Notebook on a computed minibinder for an NlpC/P60 domain-containing protein

The target is the NlpC/P60 domain-containing protein from Chromatiaceae.

Target sequence: MLMLVSGCSGVGSREDGGDAGRRADLVLAGLSLIGSPYVYGGESPREGFDCSGLTFYAHHRVGVSIPRTAKAQKKASRPIPIDRLRSGDMVFFKTAPGVYHVGLMVDRERFVHASSSRSRVRLARLNTPYWRAHYLGAGTYLN

Starting binder sequence: MSERVKELVREMIKELIKNPSDEGIAEAAERAARKLEREGVSADELLEAVLEVGEDYSEKIDNPAIVSRIYKFFVALYELLRRAE

The two are predicted to dock like this:
């Protein structure tokens, strides 16, 4: 039947695509940016992205505000154990002393990230020697 | 079944490479969505194939604009399939 009752905080009650839809939209936002250039301090498609600028922008596209730096993004996120990691979760790395990196999982194996070494937004596999060795944890800003 | 979807993805990538313009991506995605729906391909099957096949192509393609066009197309296609489900 028709459920167009505007006065009943309907925003949340008909949320069929609530967190699941927002999570899918977050993943799609990340995928749509593959090929964008790496730019230190970048946080938009127009200028390009650094690692945390990519995740910052993608979350903003789905109405979620997160901190700008990768370190702050990890600290403020809700931790996710690696055995419960899924698409839409963020993965964090410490690639050198004081150097933090972040990516966005797009499935159980792969994440999208702005790679300075490849000078672009690209996919990478989590379970590889390099990323396993630098893994710091996972987190989310979605419910 | 997954090999068939990967072949369809490879064919679509080859078509995108032949057409270097972003013009018509929406129309191309709509045509591809109708084809995949007729063949019973789900949005999840498409995404799995795109991530696997696209990984190979993204390493081969030097021009980042072409890579970007490929992923914009598949995001549009995924959204169309998912909404039809």
């Amino acid at each position: 039947m028709l459920m167009l009752v505007s006065g009943c905080s309907g925003v949340g009650s008909r949320e069929d695509g609530g967190d699941a839809g927002r999570r899918a939209d977050l993943v799609l936002a990340g995928l749509s940016l593959i090929g964008s250039p790496y730019v230190y301090g970048g946080e938009s498609p127009r200028e390009g992205f650094d690692c945390s600028g990519l995740t910052f922008y993608a979350h903003h596209r789905v109405g979620v505000s997160i901190p700008r730096t990768a370190k702050a993004q990890k600290k403020a996120s809700r931790p996710i154990p690696i055995d419960r990691l899924r698409s839409g979760d963020m993965v964090f790395f410490k690639t050198a002393p004081g150097v933090y990196h972040v990516g966005l999982m797009v499935d159980r194996e792969r994440f999208v990230h702005a790679s300075s070494s490849r000078s672009r937004v690209r996919l990478a596999r989590l379970n590889t020697p390099y990323w396993r060795a630098h893994y710091l944890g996972a987190g989310t800003y979605l419910n | 079944m997954s090999e068939r979807v990967k072949e369809l993805v490879r064919e679509m990538i080859k078509e995108l490479i032949k057409n270097p313009s972003d013009e018509g991506i929406a129309e191309a995605a709509e045509r591809a969505a109708r084809k995949l729906e007729r063949e019973g391909v789900s949005a999840d099957e498409l995404l799995e194939a795109v991530l696997e096949v696209g990984e190979d192509y993204s390493e081969k393609i030097d021009n980042p604009a072409i890579v970007s066009r490929i992923y914009k197309f598949f995001v549009a296609l995924y959204e169309l399939l998912r909404r039809a489900e």

Every structure and every binding outcome below is computed from modelled complexes of the two chains; nothing here has been measured.

Introduced into the starting design, the first incumbent, Glu55 to Asp together with Tyr78 to Leu produces a predicted gain in binding to the target. Binder residue 55 is on helix 3, where Glu forms salt bridges with target Arg110 and Arg125; the shorter Asp keeps both. Residue 78 is on helix 4, and Leu covers target Leu28 as Tyr did. Elsewhere, binder Pro64 now rests against target Arg120, and binder Glu79 no longer sits close to the like-charged Asp25 of the target. Relief of that repulsion may help, though the two changes are not separated. Both are carried forward.

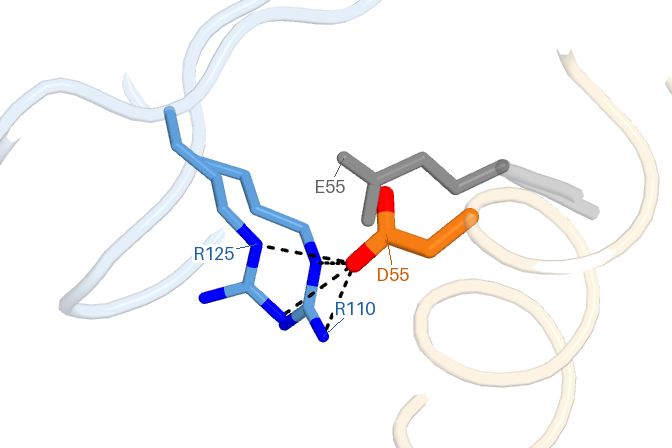
Glu55 to Asp, with the old side chain in gray, the new one in orange and target Arg110 and Arg125 in blue. These views use one predicted model apiece and draw its polar contacts as dashes; the text follows the consensus of the predictions, so the two can differ.

Scoring Leu51 to Glu with Leu78 to Val suggests far poorer binding to the target. In the incumbent, helix 3 residue Leu51 lies against target Val106, Asp107, Arg110 and Leu123, while Leu78 covers Leu28. The model of this mutant settles on no trustworthy placement, so its new contacts cannot be read. A plausible reason is that Glu brings a negative charge to a largely greasy spot that also holds Asp107. Neither change is adopted.

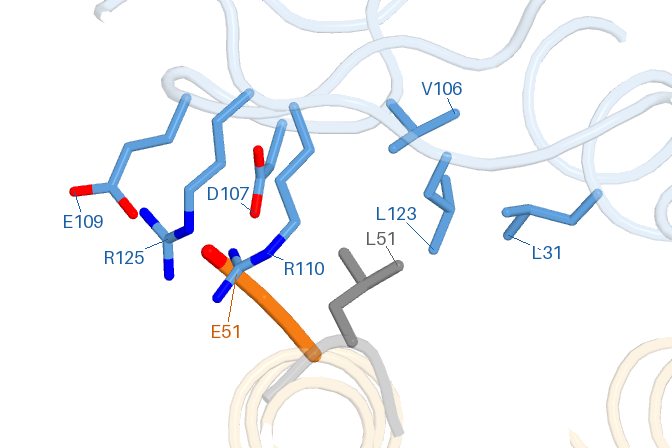
Leu51 to Glu, laid onto the earlier design's pose, with target Leu31, Val106, Asp107, Glu109, Arg110, Leu123 and Arg125.

Computed Leu51 to His, Pro64 to Gln, Glu79 to Asp and Arg82 to Tyr vs. the incumbent; predicted outcome strongly negative for binding. Before the changes, Leu51 fills its pocket of Val106, Asp107, Arg110 and Leu123, Pro64 touches Arg120, Glu79 lies along Leu28, and helix 4 residue Arg82 forms a salt bridge with target Asp25. The new complex is too uncertain to show what replaces them. Tyr cannot supply the positive charge that pairs with Asp25, which may be part of the loss. The incumbent stands.

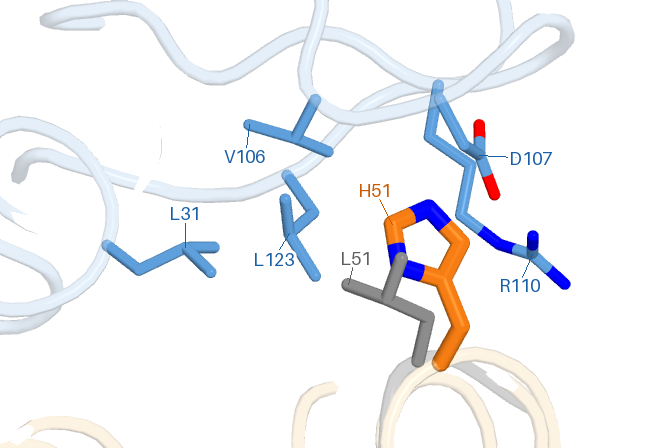
Leu51 to His, laid onto the earlier design's pose, with target Leu31, Val106, Asp107, Arg110 and Leu123.

Introduced into the incumbent, Leu51 to Lys, Ser68 to Ala, Glu79 to Asn and Arg82 to Lys produce a large predicted loss in binding to the target. Leu51 gives up its greasy side chain for a charged one, beside a target surface that includes Arg110. Ser68, on helix 4, only grazes target Ile34 and Gly35 beforehand; Glu79 covers Leu28, and Arg82 pairs with Asp25. No dependable arrangement emerges for the mutant. Repulsion between Lys51 and Arg110 is one likely contributor, but four changes arrive together. None is kept.

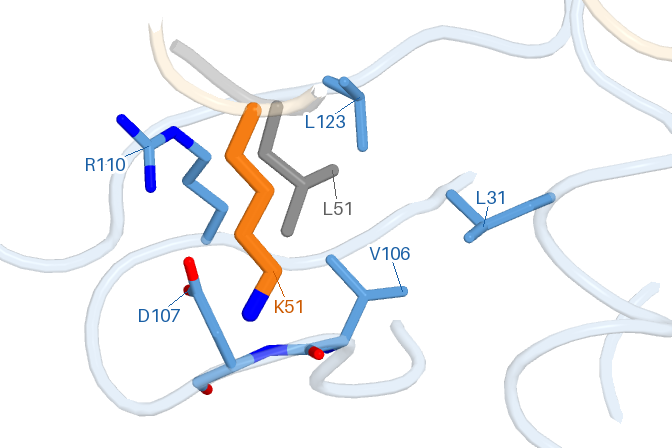
Leu51 to Lys, laid onto the earlier design's pose, with target Leu31, Val106, Asp107, Arg110 and Leu123.

Scoring Leu51 to Ile with Leu78 to Gly suggests far poorer binding to the target. This time the contacts are readable. Ile51 still packs against Val106 and Arg110 and adds Leu31, but gives up Asp107 and Leu123. Gly78 has no lasting contact with the target, where Leu78 had covered Leu28; binder Leu47 moves onto Leu28 instead. Glycine has no side chain to bury, so the hole at position 78 is a likely cause. The pair is dropped.

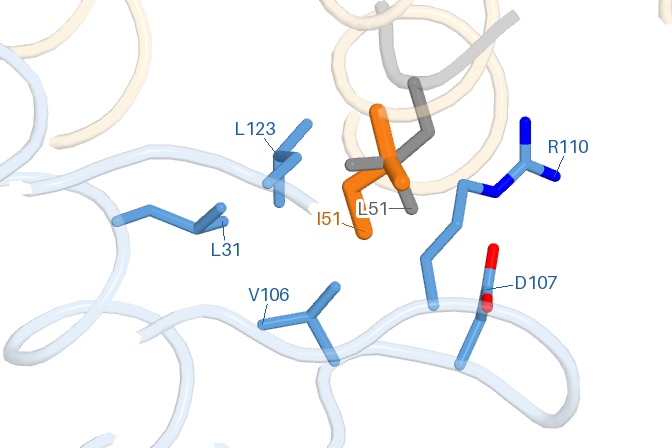
Leu51 to Ile, with target Leu31, Val106, Asp107, Arg110 and Leu123.

Computed Leu51 to Trp with Glu52 to Leu vs. the incumbent; predicted outcome strongly negative for binding. Leu51 is the well-packed residue against Val106, Asp107, Arg110 and Leu123; its neighbour Glu52 makes only a light contact with Arg110. The mutant's pose is unreliable. Trp is much larger than Leu and may be too big for the space, while Leu52 removes an acid from beside an arginine. The modelling cannot say which matters more, and the incumbent is unchanged.

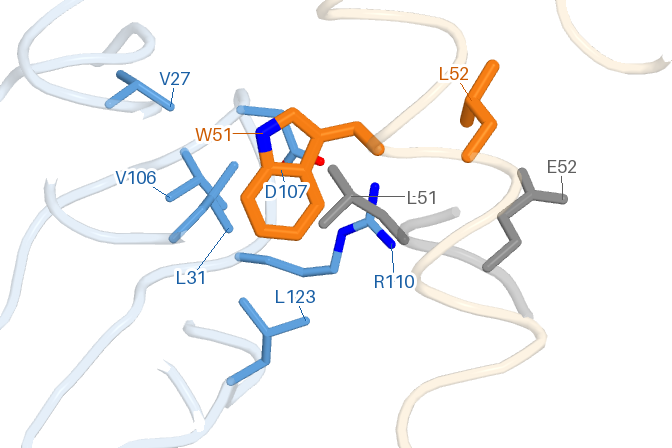
Leu51 to Trp and Glu52 to Leu, with target Val27, Leu31, Val106, Asp107, Arg110 and Leu123.

Introduced into the incumbent, Leu47 to His with Glu52 to Arg produces a predicted loss in binding to the target. Leu47, on helix 3, starts with slight contact to Leu31 and Val106; the His side chain instead hydrogen-bonds to the backbone of Val106. Arg52 forms a salt bridge with target Glu109, yet sits near Arg110 and Arg125, both of its own charge. That crowding of positive charge probably outweighs the new bonds. Leu47 and Glu52 stay.

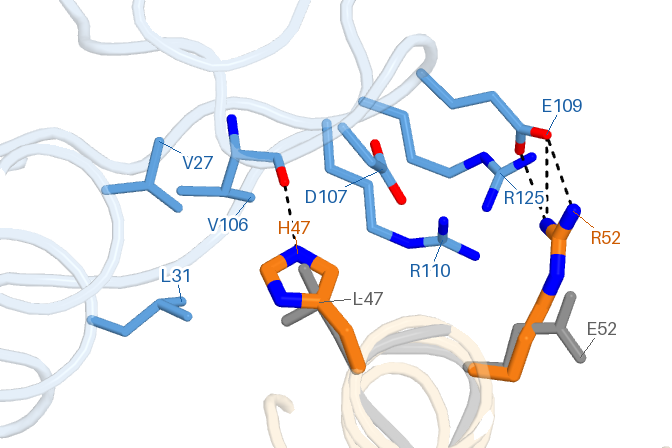
Glu52 to Arg and Leu47 to His, the old binder laid onto the new pose, with target Val27, Leu31, Val106, Asp107, Glu109, Arg110 and Arg125.

Scoring Pro64 to Tyr with Tyr71 to Ile suggests far poorer binding to the target. At the start of helix 4, Tyr64 does more than Pro64 did: it keeps Arg120, adds Gly35 and hydrogen-bonds to Arg120. Further along the helix, Tyr71 packs on target Ile34; Ile71 keeps that contact and adds Ser32. Binder Val75, however, loses its hold on Leu28. The missing aromatic ring at 71 may be the cost, but the contact changes alone do not account for so large a drop. Neither change goes forward.

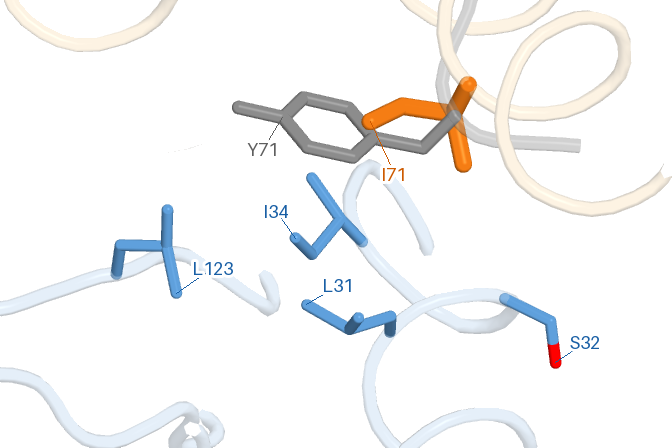
Tyr71 to Ile, with target Leu31, Ser32, Ile34 and Leu123.

Computed Tyr71 to Lys with Lys72 to Leu vs. the incumbent; predicted outcome strongly negative for binding. Tyr71 packs on Ile34, and Lys72 beside it just brushes Ser32. The changes exchange the character of the two neighbours, placing a charge where the ring was and a greasy side chain where the charge was. No firm pose results. Lys is a poor match for greasy Ile34, which could explain the loss. The incumbent keeps Tyr71 and Lys72.

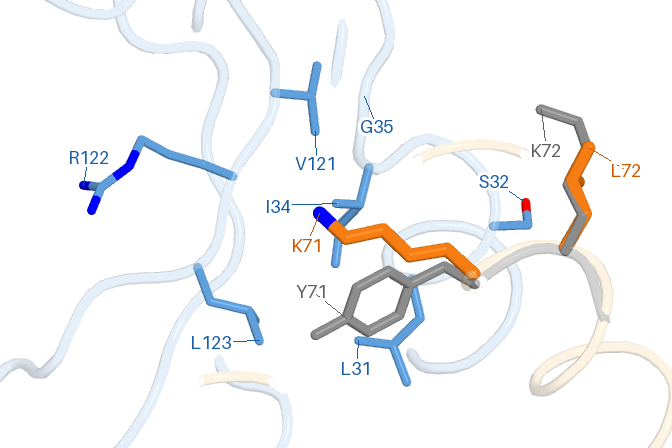
Tyr71 to Lys and Lys72 to Leu, laid onto the earlier design's pose, with target Leu31, Ser32, Ile34, Gly35, Val121, Arg122 and Leu123.

Introduced into the incumbent, Leu51 to Met, Glu52 to Asp, Asp55 to Tyr and Glu79 to Asp produce a predicted loss in binding to the target. Met51 keeps Arg110 and Leu123, adds Leu31 and a hydrogen bond from its backbone to Arg110, but leaves Val106 and Asp107. Asp52 gains a salt bridge with Arg110. Tyr55 swaps the salt bridges to Arg110 and Arg125 for packing on Leu123. Asp79 still covers Leu28 but comes near like-charged Asp25, and Pro64 leaves Arg120. Losing the acid at 55 is a likely part of the penalty. All four are set aside.

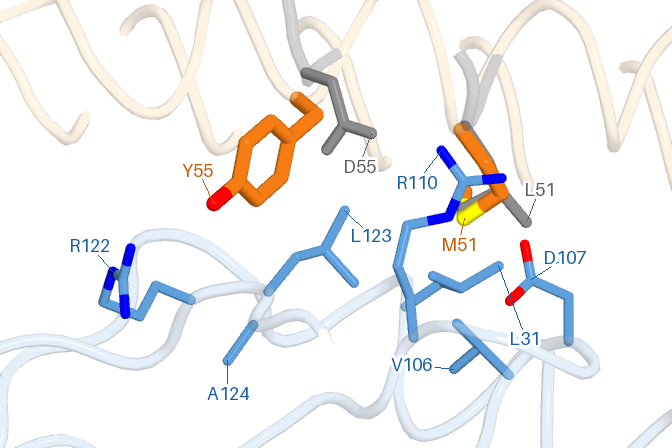
Leu51 to Met and Asp55 to Tyr, with target Leu31, Val106, Asp107, Arg110, Arg122, Leu123 and Ala124.

Scoring Glu52 to Tyr, Asp62 to Glu, Val67 to Thr and Leu78 to Trp suggests far poorer binding to the target. Yet little moves. Tyr52 touches Arg110 as lightly as Glu52 did; residue 62, in the loop before helix 4, keeps its backbone hydrogen bond to Arg120; Thr67 grazes Ile34 and now Arg120; Trp78 still covers Leu28. The one recorded loss is Leu51's contact with Leu123. That seems too small to explain the result, so the cause stays open. The incumbent remains.

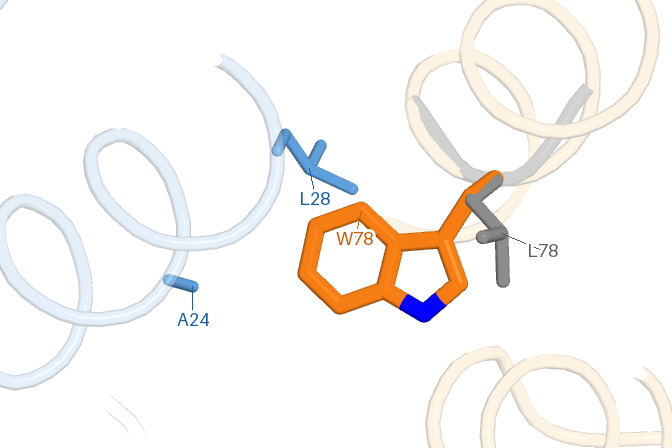
Leu78 to Trp, with target Ala24 and Leu28.

Computed Leu51 to His with Arg82 to Gln vs. the incumbent; predicted outcome strongly negative for binding. Leu51 to His is seen here in smaller company than before, though still not alone. Leu51 had packed against Val106, Asp107, Arg110 and Leu123, and Arg82 had paired with Asp25; the mutant gives no settled pose to compare. His is more polar than Leu, and Gln is uncharged, so both contacts are probably weakened. Neither change is retained.

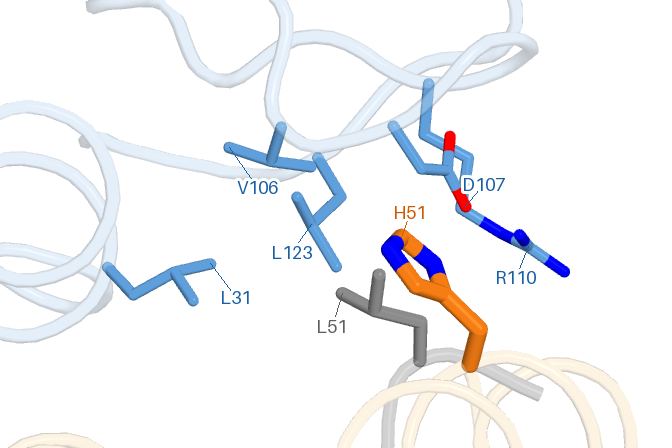
Leu51 to His, laid onto the earlier design's pose, with target Leu31, Val106, Asp107, Arg110 and Leu123.

Introduced into the incumbent, Asp62 to Gln, Pro64 to His, Tyr71 to Ile and Leu78 to Phe produce a large predicted loss in binding to the target. The residues replaced are Asp62, whose backbone bonds to Arg120; Pro64, resting on the same arginine; Tyr71 on Ile34; and Leu78 on Leu28. The new interface is not modelled with confidence. Loss of the ring at 71 is again a possible factor, but nothing here isolates it. The incumbent carries on.

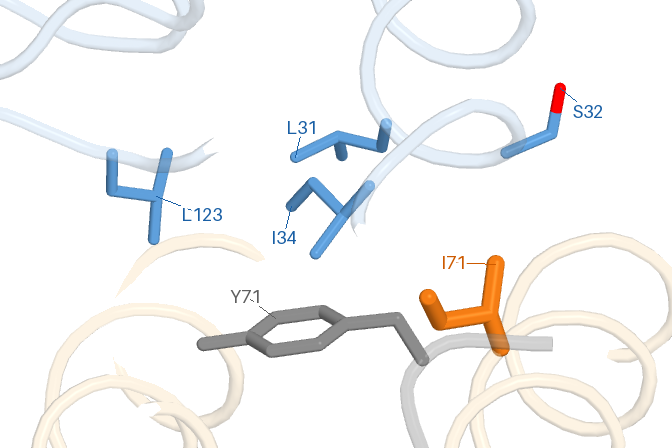
Tyr71 to Ile, with target Leu31, Ser32, Ile34 and Leu123.

Scoring Ile13 to Leu with Ser58 to Val suggests essentially unchanged binding to the target. Residue 13, on helix 1, has no lasting target contact before or after. Val58, on helix 3, lightly touches Arg120, which Ser58 did not. Nearby, the backbone of binder Ile61 gains a hydrogen bond to Arg120 while Pro64 lets go of it. These small shifts may cancel out. The changes are not taken up.

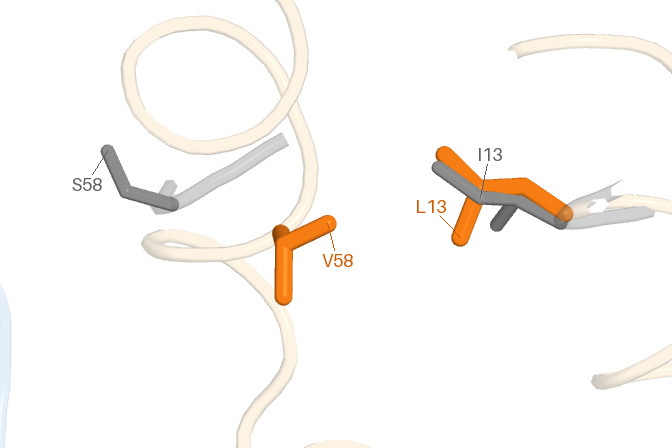
Ser58 to Val and Ile13 to Leu; no target residue is close enough to be drawn.

Computed Leu51 to Lys, Ser68 to Gln, Lys72 to Leu and Glu79 to Met vs. the incumbent; predicted outcome strongly negative for binding. Leu51's packing on Val106, Asp107, Arg110 and Leu123 is the largest contact at risk; Glu79 covers Leu28, and Ser68 and Lys72 make only light contacts, with Ile34 and Gly35 and with Ser32. The mutant's pose is not dependable. A charged Lys51 near Arg110 is again a reasonable suspect. Nothing is carried over.

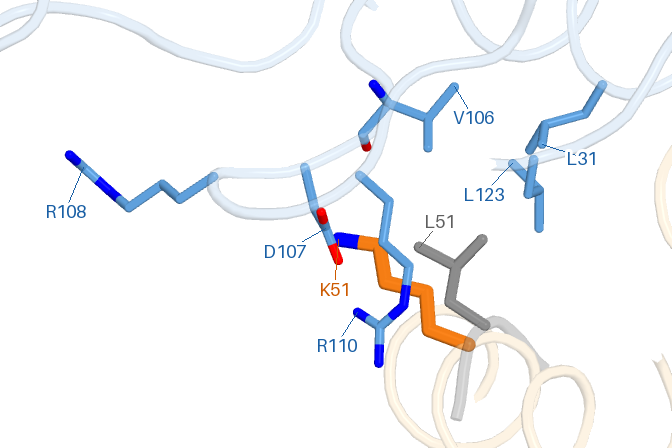
Leu51 to Lys, laid onto the earlier design's pose, with target Leu31, Val106, Asp107, Arg108, Arg110 and Leu123.

Introduced into the incumbent, Val75 to Pro with Arg82 to Asn produces a large predicted loss in binding to the target. Val75 sits mid-helix 4 and packs on Leu28, Leu31 and Ser32; Arg82, near the chain's end, pairs with Asp25. No convincing complex forms in the model. Proline fits badly inside a helix, and Asn lacks the charge for Asp25, so either could contribute. Val75 and Arg82 stay.

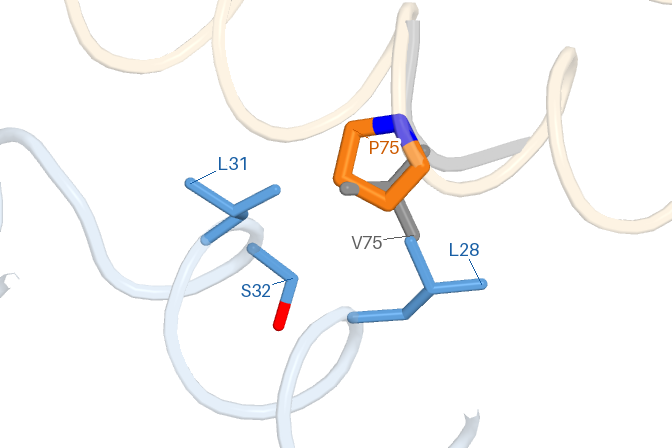
Val75 to Pro, laid onto the earlier design's pose, with target Leu28, Leu31 and Ser32.

Scoring Glu30 to Arg, Asp55 to Glu, Asn63 to Asp and Leu78 to Tyr suggests poorer binding to the target. Residue 30, on helix 2, touches nothing on the target either way. Glu55 keeps the salt bridges with Arg110 and Arg125 and also packs on Arg125; loop residue Asp63 newly grazes Arg120; Tyr78 still covers Leu28. On paper the contacts hold or improve, so they do not explain the loss. Asp55 and Leu78 remain in the incumbent.

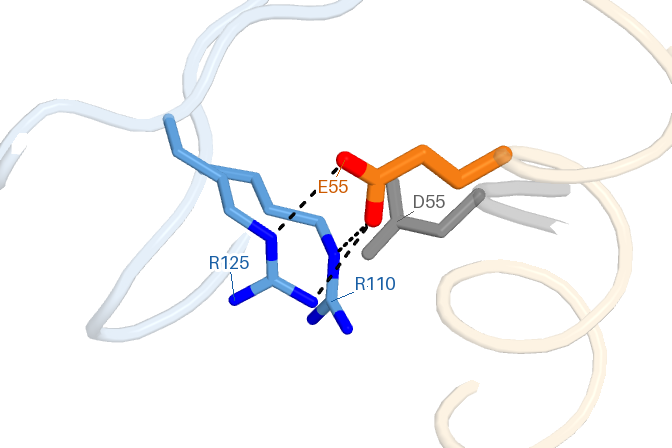
Asp55 to Glu, with target Arg110 and Arg125.

Computed Leu51 to Ile, Asp55 to Glu, Tyr71 to Phe and Glu79 to Lys vs. the incumbent; predicted outcome positive for binding. Ile51 keeps Val106, Asp107 and Arg110 and trades Leu123 for Leu31. Glu55 holds both arginine salt bridges and covers Leu123 itself. Phe71 stays on Ile34 and adds Leu31. Lys79 leaves Leu28 and comes near like-charged Arg61, a small blemish. Val67 now packs on Ile34, and the Lys72 side chain hydrogen-bonds to the backbone of Ser32. Fuller greasy packing around Leu31 and Ile34 probably helps, though credit cannot be divided. All four changes enter the incumbent.

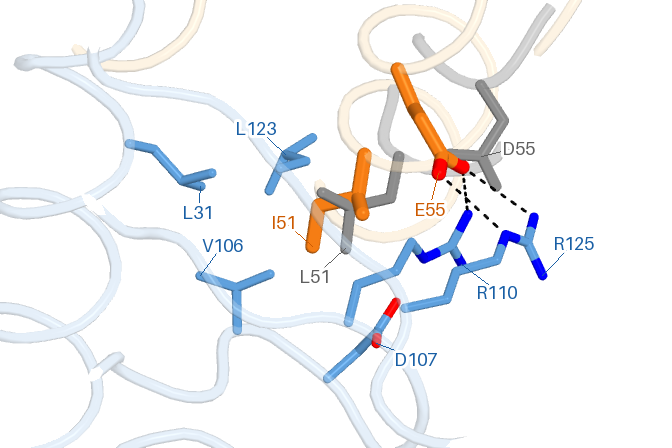
Leu51 to Ile and Asp55 to Glu, with target Leu31, Val106, Asp107, Arg110, Leu123 and Arg125.

Introduced into the incumbent, Ile51 to Leu with Glu52 to Asp produces essentially no net change in predicted binding to the target. Leu51 keeps Leu31, Val106 and Asp107, regains Leu123, and meets Arg110 through a backbone hydrogen bond rather than by packing. Asp52 forms a salt bridge with Arg110, where Glu52 only grazed it. The added salt bridge brings no visible benefit, perhaps because Glu55 already engages that arginine. Ile51 and Glu52 are kept.

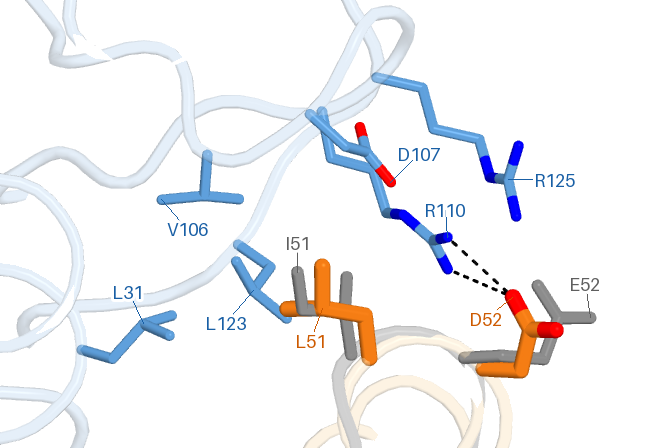
Ile51 to Leu and Glu52 to Asp, with target Leu31, Val106, Asp107, Arg110, Leu123 and Arg125.

The incumbent is therefore the overall best, and its predicted binding is far better than the start's. It differs by Leu51 to Ile, Tyr71 to Phe, Tyr78 to Leu and Glu79 to Lys; position 55 has returned to Glu.

Final binder sequence: MSERVKELVREMIKELIKNPSDEGIAEAAERAARKLEREGVSADELLEAVIEVGEDYSEKIDNPAIVSRIFKFFVALLKLLRRAE

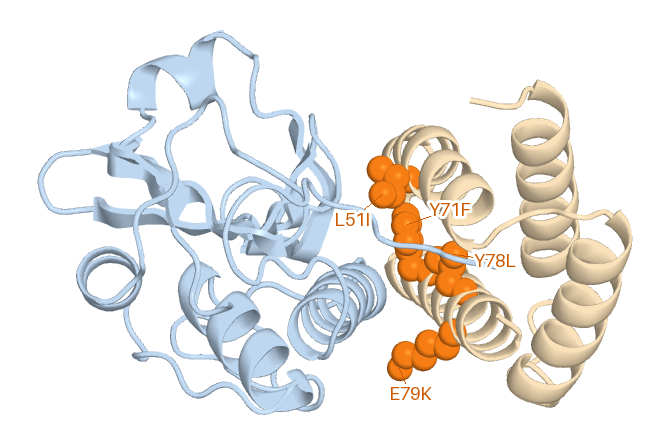
The whole final complex, target in pale blue and binder in pale orange, with the side chains that differ from the start as orange spheres.

What the predictions favor is a greasy core flanked by charge pairs. Position 51 wants a mid-sized greasy side chain against target Leu31, Val106 and Arg110: Leu and Ile both serve, while every set containing Glu, His, Lys, Trp or Met there does worse. Position 71 favors an aromatic ring on Ile34, with Phe in the best design; sets with Ile or Lys fall far behind. Val75 covers Leu28, Leu31 and Ser32, and proline there is best avoided. Leu suits position 78 over Leu28; sets with Gly, Val, Phe, Trp or Tyr lose ground, though none tests that position alone.

Around this core, position 55 wants an acid for Arg110 and Arg125, and either Asp or Glu can hold them. Glu59 pairs with Arg118 and Arg122 and is never varied, so its value is inferred from contacts only. Arg82 pairs with Asp25; every set replacing it does far worse, even one with Lys, but always alongside other changes. Position 52 is better not made Arg near Arg110 and Arg125, while Asp there is neutral in the one close comparison. Lys79 belongs to the best design despite its nearness to Arg61, so its own contribution is unresolved. Above all, the predictions warn against putting charge into the greasy core, and against judging a change by its contact list alone.